# An antibody Fv against a bacterial HPr domain

An arginine, the first of an adjacent pair in a loop, was the most distinctive residue of this site on a bacterial HPr domain-containing protein. Both chains of the starting antibody Fv reached it. All structures and binding effects described here were computed, and none was measured.

Target sequence: MQQVFVKFDDVDQVRNFVNVVNTVEANFELGSGRRIVDPKSILGVFALDLARPQRLVCDSDDSSMLEKISPFLVREKVG

Starting design: VH: QVQLQESGPGLVQPSQSLSITCTVSGFSLTNFSMHWVRQSPGKGLEWLGVIRPKGMKYYNAAFISRLSISKDNSKSQVFFKMNSLQTNDTAIYFCVRDDHIEYRSDYWGQGTLVTVSA VL: DVLMTQTPLSLPVSLGDQASISCRSSQTADPYDPYNDLEWYLQKPGQSPKLLIYKDSTRYSGVPDRFSGSGSGTDFTLKISRVEAADLGVYYCFQDFFGLETFGGGTKLEIK

Predicted complex (target, then binder):
């Protein structure tokens, strides 16, 4: 189980993120509280408040997932 | 008609493991999250953990070292296992359905009393 | 650590009174996740808790309109406009928010 925070600067980054997540054989949740979506669905991702970083959870411990999503990771430490 | 029924051992000795099965009907486990909650005189209601429709699991940090939740969607069963029981783990254990779309815990099982005693 | 402080612990009433129960969350909001989803439950002796209110103020199906929930952020209130005998029991608030799932300590609504 891996947890990271991701952020998207524009629509192209959202599209690229969804494409990358779809290449990973694992289950994901993006968001928190009332708004948890499947990041393999681009329509789902756009339902979130994308002006803010979003929590991404993956049920795989495979470190290659972090490499694939590294362009989207929040560069500042999350509290 | 939605139903949830917990089935547990009743009496457990200290240091042993607890296994409870929640059998559900009237809905699919692929569409709803299932929570585990316990109730004791000393601590009231305590949230223990959840299994999401796709099988992702989240646990209360105080229990994560000894708690495991799993399910079998085809049998409509959710499984609760907790290791290393002590007397303060004596409680009524509930399974609870969470409507993943409406984000509400709308159905509770009857609960099963688990007593931890030498 | 998340604490849900529920007051009062005991609320003695006469039938027909208005009752008010408060719930306050101690958790500093996660800077990336500002939502709180508060639920209210009634538990009668020997029964499982029953859902009354979810999403802070939405009544669950079949719950009479004399029950109302209000509040936001960290402060929430359940009001019962005219208490009936069927309303007696222990009320719990629950924060159903990912990472903050916590029950309040309960409020016993009982006859004076």
């Amino acid at each position: 189980m891996q947890q990271v925070f991701v952020k998207f600067d524009d629509v192209d980054q959202v599209r690229n993120f969804v494409n990358v997540v779809n290449t990973v054989e694992a289950n994901f949740e993006l968001g928190s509280g009332r708004r948890i979506v499947d990041p393999k669905s681009i329509l789902g991702v756009f339902a979130l408040d994308l002006a803010r970083p979003q929590r991404l959870v993956c049920d795989s411990d495979d470190s290659s997932m972090l490499e694939k999503i590294s362009p989207f990771l929040v560069r500042e430490k999350v509290g | 008609q939605v139903q949830l029924q917990e089935s547990g051992p009743g009496l457990v000795q200290p240091s042993q493991s607890l296994s409870i099965t929640c059998t559900v009907s009237g809905f699919s486990l692929t569409n709803f999250s299932m929570h585990w909650v316990r109730q004791s005189p000393g601590k009231g209601l305590e949230w223990l953990g959840v299994i999401r429709p796709k099988g992702m699991k989240y646990y209360n940090a105080a229990f994560i070292s000894r708690l495991s939740i799993s399910k079998d969607n085809s049998k409509s069963q959710v499984f609760f296992k907790m290791n290393s029981l002590q007397t303060n783990d004596t409680a009524i254990y509930f399974c609870v359905r969470d409507d993943h779309i409406e984000y509400r815990s709308d159905y509770w099982g009857q609960g099963t009393l688990v007593t931890v005693s030498a | 650590d998340v604490l849900m402080t529920q007051t009062p612990l005991s609320l003695p009433v006469s039938l027909g009174d208005q009752a008010s129960i408060s719930c306050r969350s101690s958790q500093t909001a996660d800077p990336y996740d500002p939502y709180n989803d508060l639920e209210w439950y009634l538990q009668k002796p020997g029964q499982s808790p029953k859902l009354l209110i979810y999403k802070d103020s939405t009544r669950y199906s079949g719950v009479p309109d004399r029950f109302s929930g209000s509040g936001s952020g960290t402060d929430f209130t359940l009001k019962i406009s005219r208490v009936e005998a069927a309303d007696l029991g222990v009320y719990y608030c629950f924060q159903d928010f990912f990472g903050l799932e916590t029950f309040g300590g309960g409020t016993k609504l009982e006859i004076k």

Numbering is sequential along each chain. Binder residues carry the label VH or VL, and unlabelled residues belong to the target.

That arginine was Arg34, in the loop running from Ser32 to Asp38. Beside the loop lay strands bearing Phe5, Glu29, Arg55 and Val57. At the start, CDR-H2 covered Glu29 and Val57, CDR-H3 and CDR-L1 met the loop, and CDR-L3 rested against Arg55. Each trial made one edit to the working design, the best found up to that point.

## VH at Glu29 and Ile36

Trial 1, VH Y58K, weakened predicted binding. The CDR-H2 tyrosine had hydrogen-bonded to Glu29 and lain against both Glu29 and Val57. Lysine could in principle pair with the glutamate, but it offers no flat ring, and its position could not be modelled reliably.

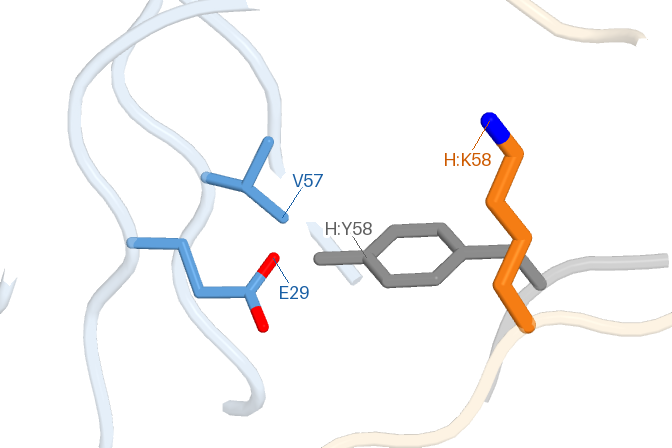
VH Y58K is shown with Glu29 and Val57, with the old side chain in gray, the new one in orange and target residues in blue. In every panel, a dashed line is a polar contact in that particular model; some don't hold up in repeat predictions, and the text doesn't count them.

Trial 2, VH H100M, was strongly favored by the calculation. The CDR-H3 histidine had made no lasting contact, whereas methionine settled against Ile36. A flexible, nonpolar side chain probably suited this hydrophobic spot in a charged loop. CDR-L1 also gained contacts: VL Pro31 met Phe5, and VL Asp33 and VL Asp37 hydrogen-bonded to the backbone of Gly33 and Arg34, respectively. The edit entered the working design.

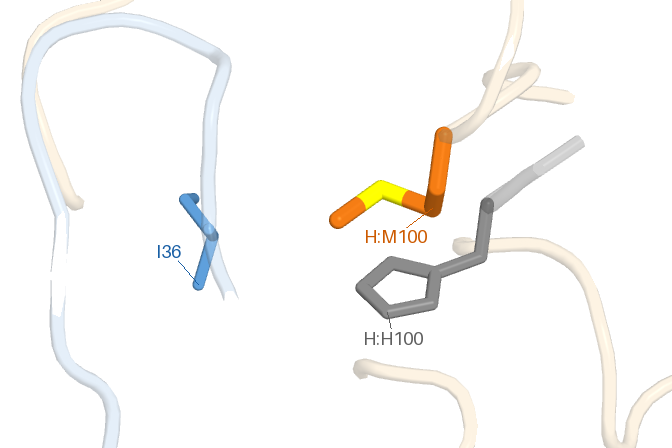
VH H100M is shown with Ile36.

In trial 3, VH S33H was expected to hurt. Histidine reached Ile36 from CDR-H1, where serine had made no consistent contact, and VH Asp98 leaned onto Arg34. However, VH Tyr58 left Val57, and CDR-L1 lost its Phe5 contact through VL Pro31 and its bond to Gly33. The added bulk may have displaced the binder, so the serine stayed.

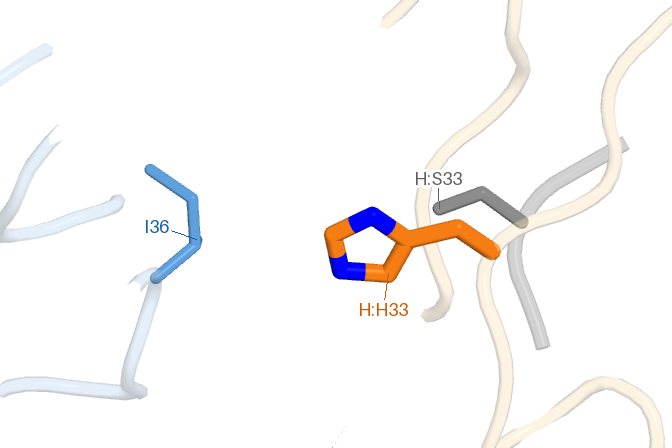
VH S33H is shown with Ile36.

## Around Arg34 and Phe5

Trial 4, VL D37E, left predicted binding about the same. The longer CDR-L1 acid still lay against Arg34 and formed a salt bridge with Arg35, although it lost the hydrogen bond to the Arg34 backbone. Either length appeared to suit this basic patch, and the aspartate was kept.

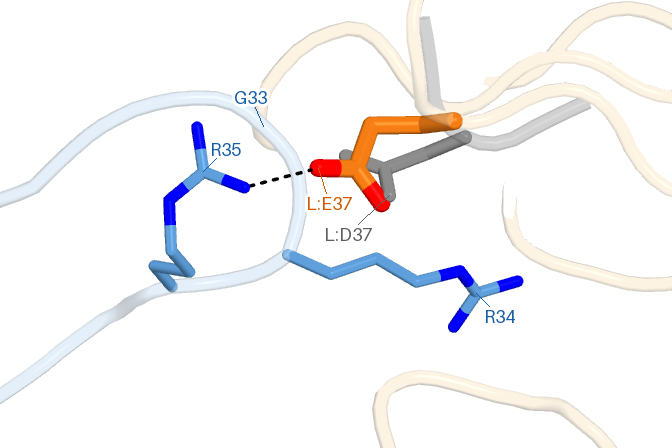
VL D37E is shown with Gly33, Arg34 and Arg35.

Predicted binding was much weaker in trial 5, with VH R104N. Arginine and asparagine alike only grazed Arg34 from CDR-H3, so direct contacts did not explain the loss. Elsewhere, VL Lys55 came close to the like-charged Arg35, and VL contacts with Phe5, Gly31 and Gly33 disappeared. The arginine may have helped to organize the binder's own loops, and it remained.

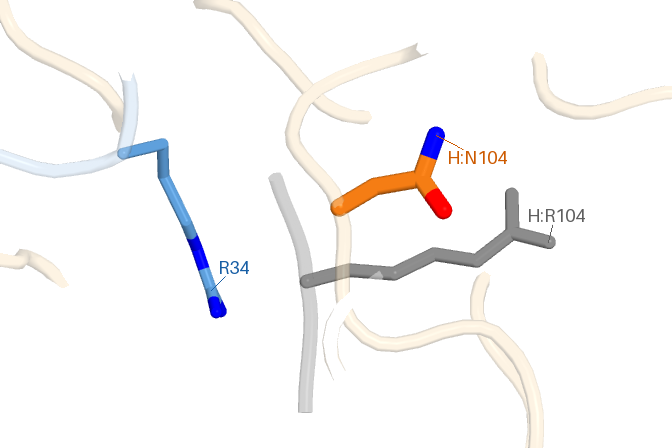
VH R104N is shown with Arg34.

Trial 6 introduced VL D96A, and the calculation was essentially indifferent. Alanine in CDR-L3 still touched Arg34 but could not form the aspartate's salt bridge. The bond from VL Asp33 to Gly33 also went. Nearby acids such as VH Asp98 may have made this charge redundant, but with no gain the edit was not adopted.

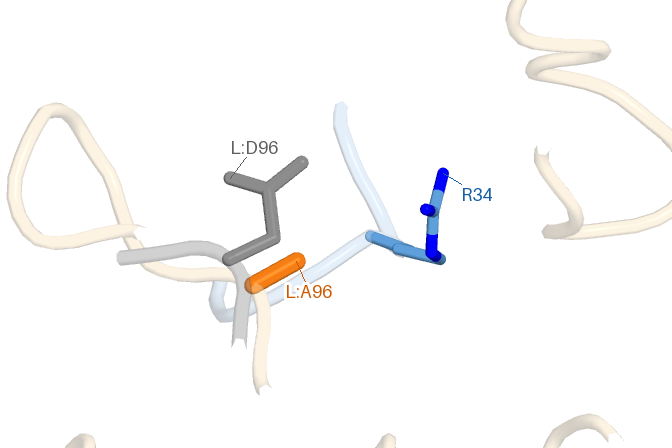
VL D96A is shown with Arg34.

The calculation strongly disfavored VL Y32S in trial 7. The CDR-L1 tyrosine had rested on Phe5 and Pro53, while the serine could not be placed with confidence. Rings stack well against phenylalanine and proline, and serine was probably too small and polar to cover them. The tyrosine stayed.

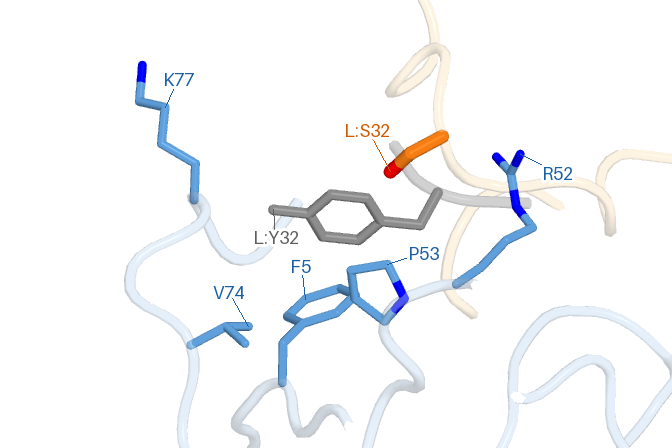
VL Y32S is shown with Phe5, Arg52, Pro53, Val74 and Lys77.

With VH D98E, trial 8 produced no clear change in predicted binding. Glutamate preserved the CDR-H3 salt bridge to Arg34 and added close packing there. Meanwhile, VH Met100 lost Ile36, and VL Phe98 lost Gly31 and Ser32. These changes may have offset each other, and the working design kept its aspartate.

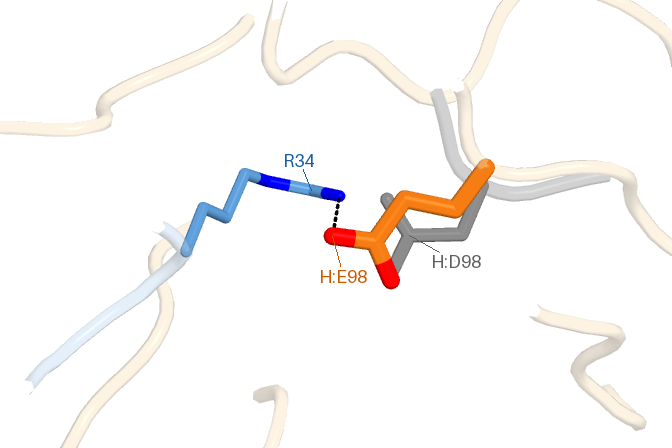
VH D98E is shown with Arg34.

## CDR-L3 and CDR-H3

Trial 9, VL F98L, was expected to hurt. The CDR-L3 phenylalanine had spread across Glu29 through Ser32, along with Ile36, Arg55 and Val57. Leucine only brushed Glu29, Arg55 and Val57. CDR-L1 lost its bonds to the loop backbone, although VL Asp33 found Ser32 and VH Asp98 moved against Arg34. A smaller, branched side chain apparently filled the space less well, and the edit was dropped.

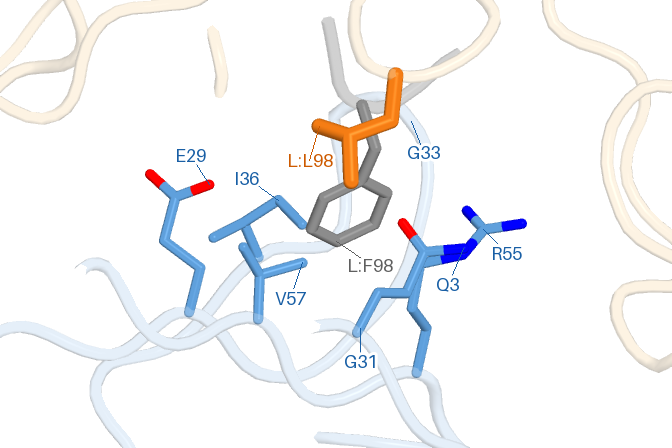
VL F98L is shown with Gln3, Glu29, Gly31, Gly33, Ile36, Arg55 and Val57.

In trial 10, VH R104S made predicted binding far weaker. Serine lacked even the arginine's marginal contact with Arg34, and CDR-L1 again lost contacts, this time with Phe5, Ser32 and Gly33. As with asparagine, an indirect effect seemed likelier than the loss of so slight a touch. The arginine was retained.

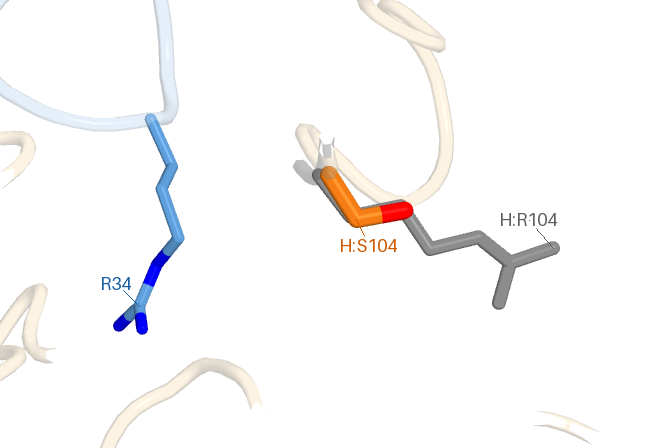
VH R104S is shown with Arg34.

Trial 11, VL F98H, was heavily disfavored by the calculation. Of the broad surface that phenylalanine had covered, histidine kept only a faint contact with Arg55. VL Asp96 gained Gly33, but VL Pro31 left Phe5 and the CDR-L1 bonds to the loop backbone broke. Together with leucine, this suggested that the position needed a ring both large and nonpolar, so phenylalanine stayed.

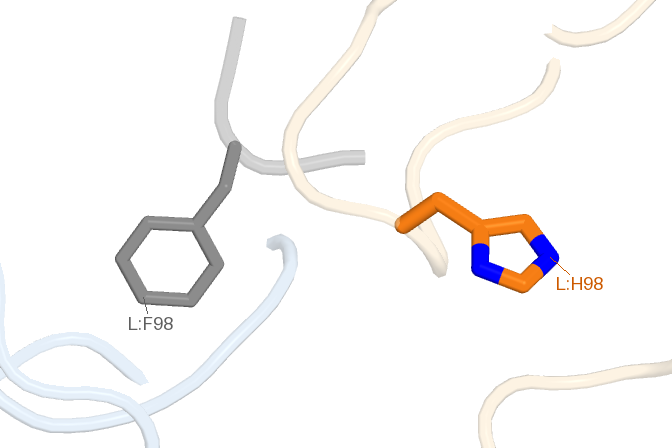
VL F98H is shown with the old binder superimposed on the new pose, with no target residue near enough to be drawn.

## CDR-H2 around Glu29

Trial 12, VH R52N, was expected to hurt badly. The arginine had lain against Glu29 and formed a salt bridge with it. Asparagine is shorter and uncharged, and the model gave it no dependable placement. The edit was set aside.

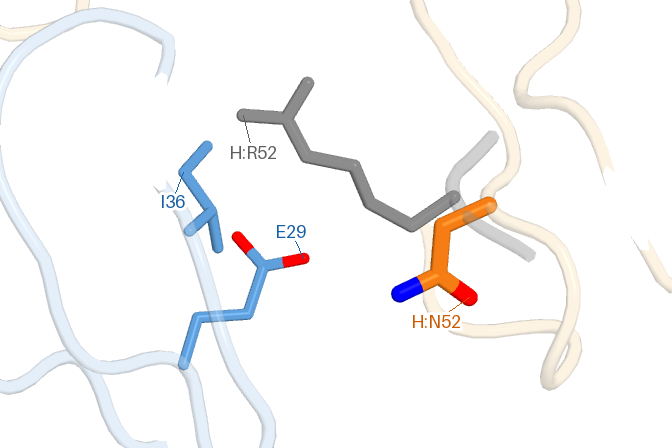
VH R52N is shown with Glu29 and Ile36, the variant superimposed on the earlier design's pose.

Predicted binding also fell sharply with VH R52V in trial 13. Valine could offer Glu29 neither a charge nor a hydrogen bond, and its placement was likewise uncertain. Both replacements pointed to a need for a long, positively charged side chain, though they did not separate reach from charge. The arginine remained.

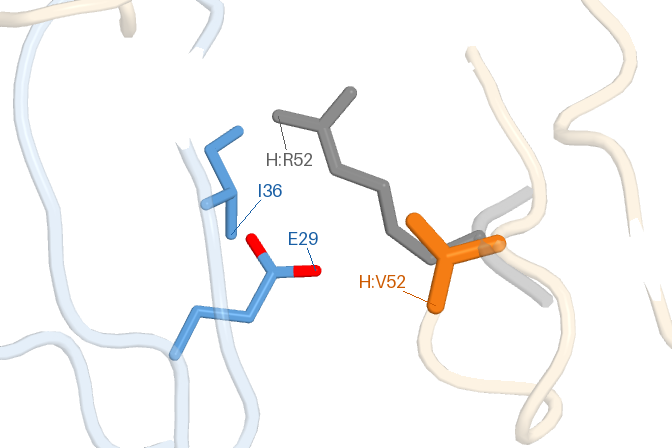
VH R52V is shown with Glu29 and Ile36, the variant superimposed on the earlier design's pose.

Trial 14, VH Y58L, was strongly disfavored by the calculation. Leucine touched Met1 but gave up the tyrosine's hydrogen bond to Glu29 and its packing with Glu29 and Val57. VL Asp33 switched from Gly33 to Ser32, and VH Asp98 packed against Arg34 while VL Asp37 ceased to. Neither lysine nor leucine appeared able to replace a ring bearing a hydroxyl, and the tyrosine was kept.

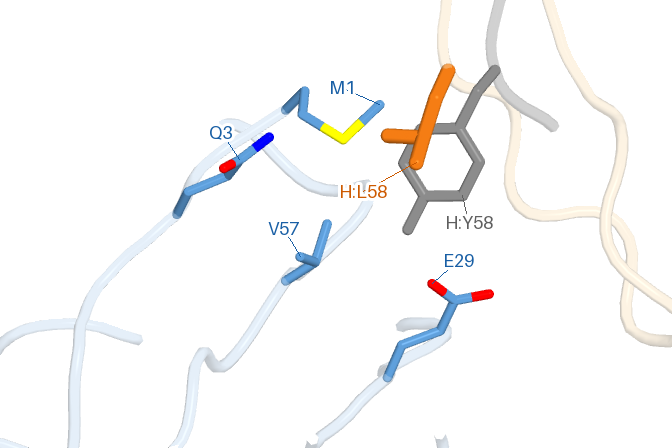
VH Y58L is shown with Met1, Gln3, Glu29 and Val57.

In trial 15, VH K54Y made predicted binding stronger. Lysine had formed a salt bridge with Asp38. Tyrosine instead hydrogen-bonded to Glu29 and lay against Glu29, Val37 and Asp38, and this broader coverage probably outweighed the lost charge pair. VH Arg52 gained Ile36, and VL Pro31 exchanged its Phe5 contact for a backbone hydrogen bond to the target's Arg52. VH Tyr58 lost Val57, and VL Asp37 lost its bond to the Arg34 backbone. The edit was carried forward.

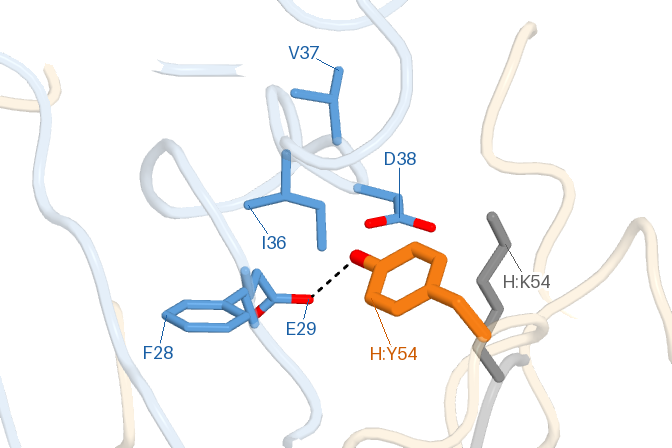
VH K54Y is shown with Phe28, Glu29, Ile36, Val37 and Asp38.

Trial 16, VH M56I, was expected to help. Isoleucine touched the same residues as methionine: Met1, Asn27 through Glu29, and Val57 through Asp59. Those contacts alone did not explain the gain, though a stiffer, branched side chain may have seated the loop better. VH Arg52 left Ile36 and bonded to the Gly33 backbone, VH Tyr54 shifted from Glu29 to Ile36, and VH Met100 reached Arg34. Isoleucine joined the working design.

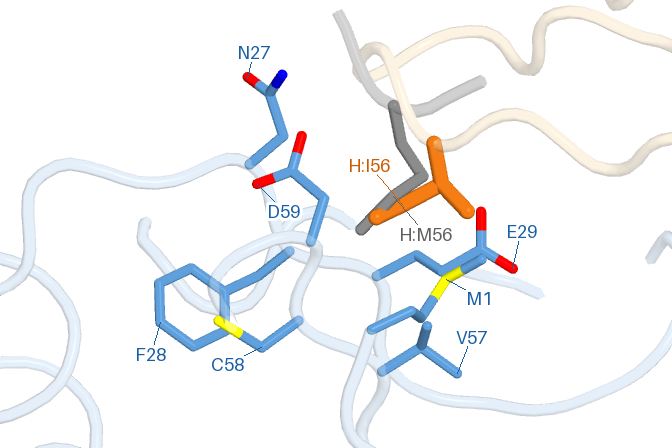
VH M56I is shown with Met1, Asn27, Phe28, Glu29, Val57, Cys58 and Asp59.

## The loop from Ser32 to Arg35

The calculation strongly disfavored VH R104E in trial 17. An acid might seem a natural neighbor for Arg34, but glutamate only skimmed it, as arginine had, and the contacts gave no explanation. Every replacement tried here removed a positive charge and shortened the side chain, which may have disturbed an acid-rich part of the binder. The arginine stayed.

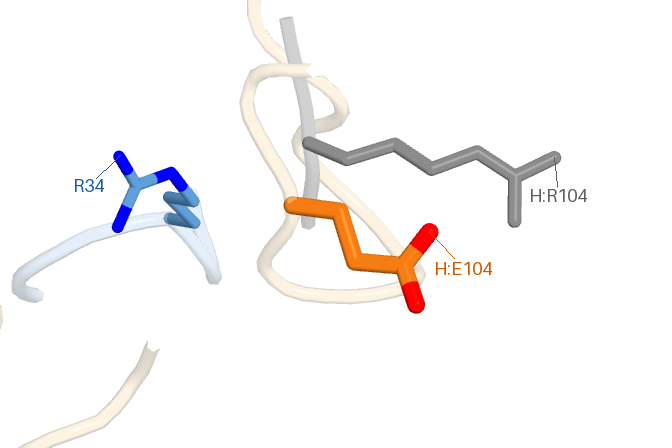
VH R104E is shown with Arg34.

Trial 18, VL D33S, was about neutral for predicted binding. The CDR-L1 aspartate had lain against Ser32 and hydrogen-bonded to the Gly33 backbone, while serine made only a glancing contact with Ser32. That bond had vanished in several disfavored variants, but this result suggested that it contributed little by itself. The edit was not adopted.

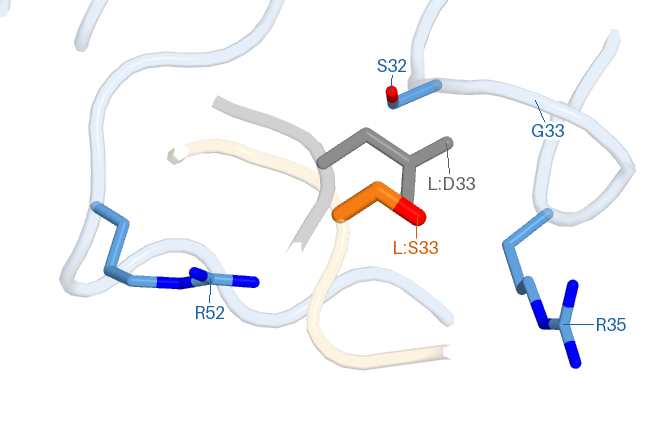
VL D33S is shown with Ser32, Gly33, Arg35 and Arg52.

## The interface as a whole

The best design overall came from trial 16 and carried VH H100M, VH K54Y and VH M56I. Its predicted binding was far stronger than that of the starting design, and its interface was modelled with confidence.

Final design: VH: QVQLQESGPGLVQPSQSLSITCTVSGFSLTNFSMHWVRQSPGKGLEWLGVIRPYGIKYYNAAFISRLSISKDNSKSQVFFKMNSLQTNDTAIYFCVRDDMIEYRSDYWGQGTLVTVSA VL: DVLMTQTPLSLPVSLGDQASISCRSSQTADPYDPYNDLEWYLQKPGQSPKLLIYKDSTRYSGVPDRFSGSGSGTDFTLKISRVEAADLGVYYCFQDFFGLETFGGGTKLEIK

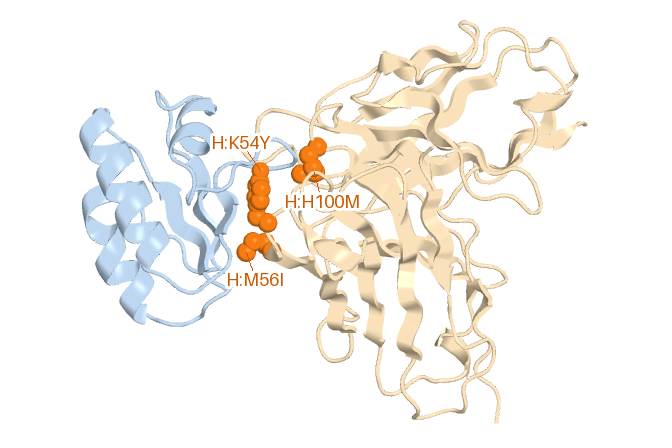
The whole final complex is shown with the target in pale blue, the binder in pale orange and the side chains that differ from the start as orange spheres.

The predictions favored nonpolar coverage of the loop around Ile36, with methionine at VH 100 and tyrosine at VH 54. On the neighboring strands, they favored isoleucine over methionine at VH 56 and a long positive side chain, VH Arg52, opposite Glu29.

They also favored keeping aromatic rings at VL Tyr32 against Phe5, at VL Phe98 between the loop and Arg55, and at VH Tyr58. The last of these touched only Met1 in the final model, and its replacements had been tried before that shift.

Arg34 ended up in salt bridges with VH Asp98, VL Asp37 and VL Glu39. The acids tested around it were forgiving: lengthening VH Asp98 or VL Asp37, or removing the charge of VL Asp96, changed predicted binding little.

The changes to avoid, according to the predictions, were replacing those aromatic rings with the smaller or more polar side chains tried, putting histidine's bulk at VH 33, and giving up VH Arg52 or VH Arg104. VH Arg104 hardly met the target, yet every replacement tried there was expected to hurt badly.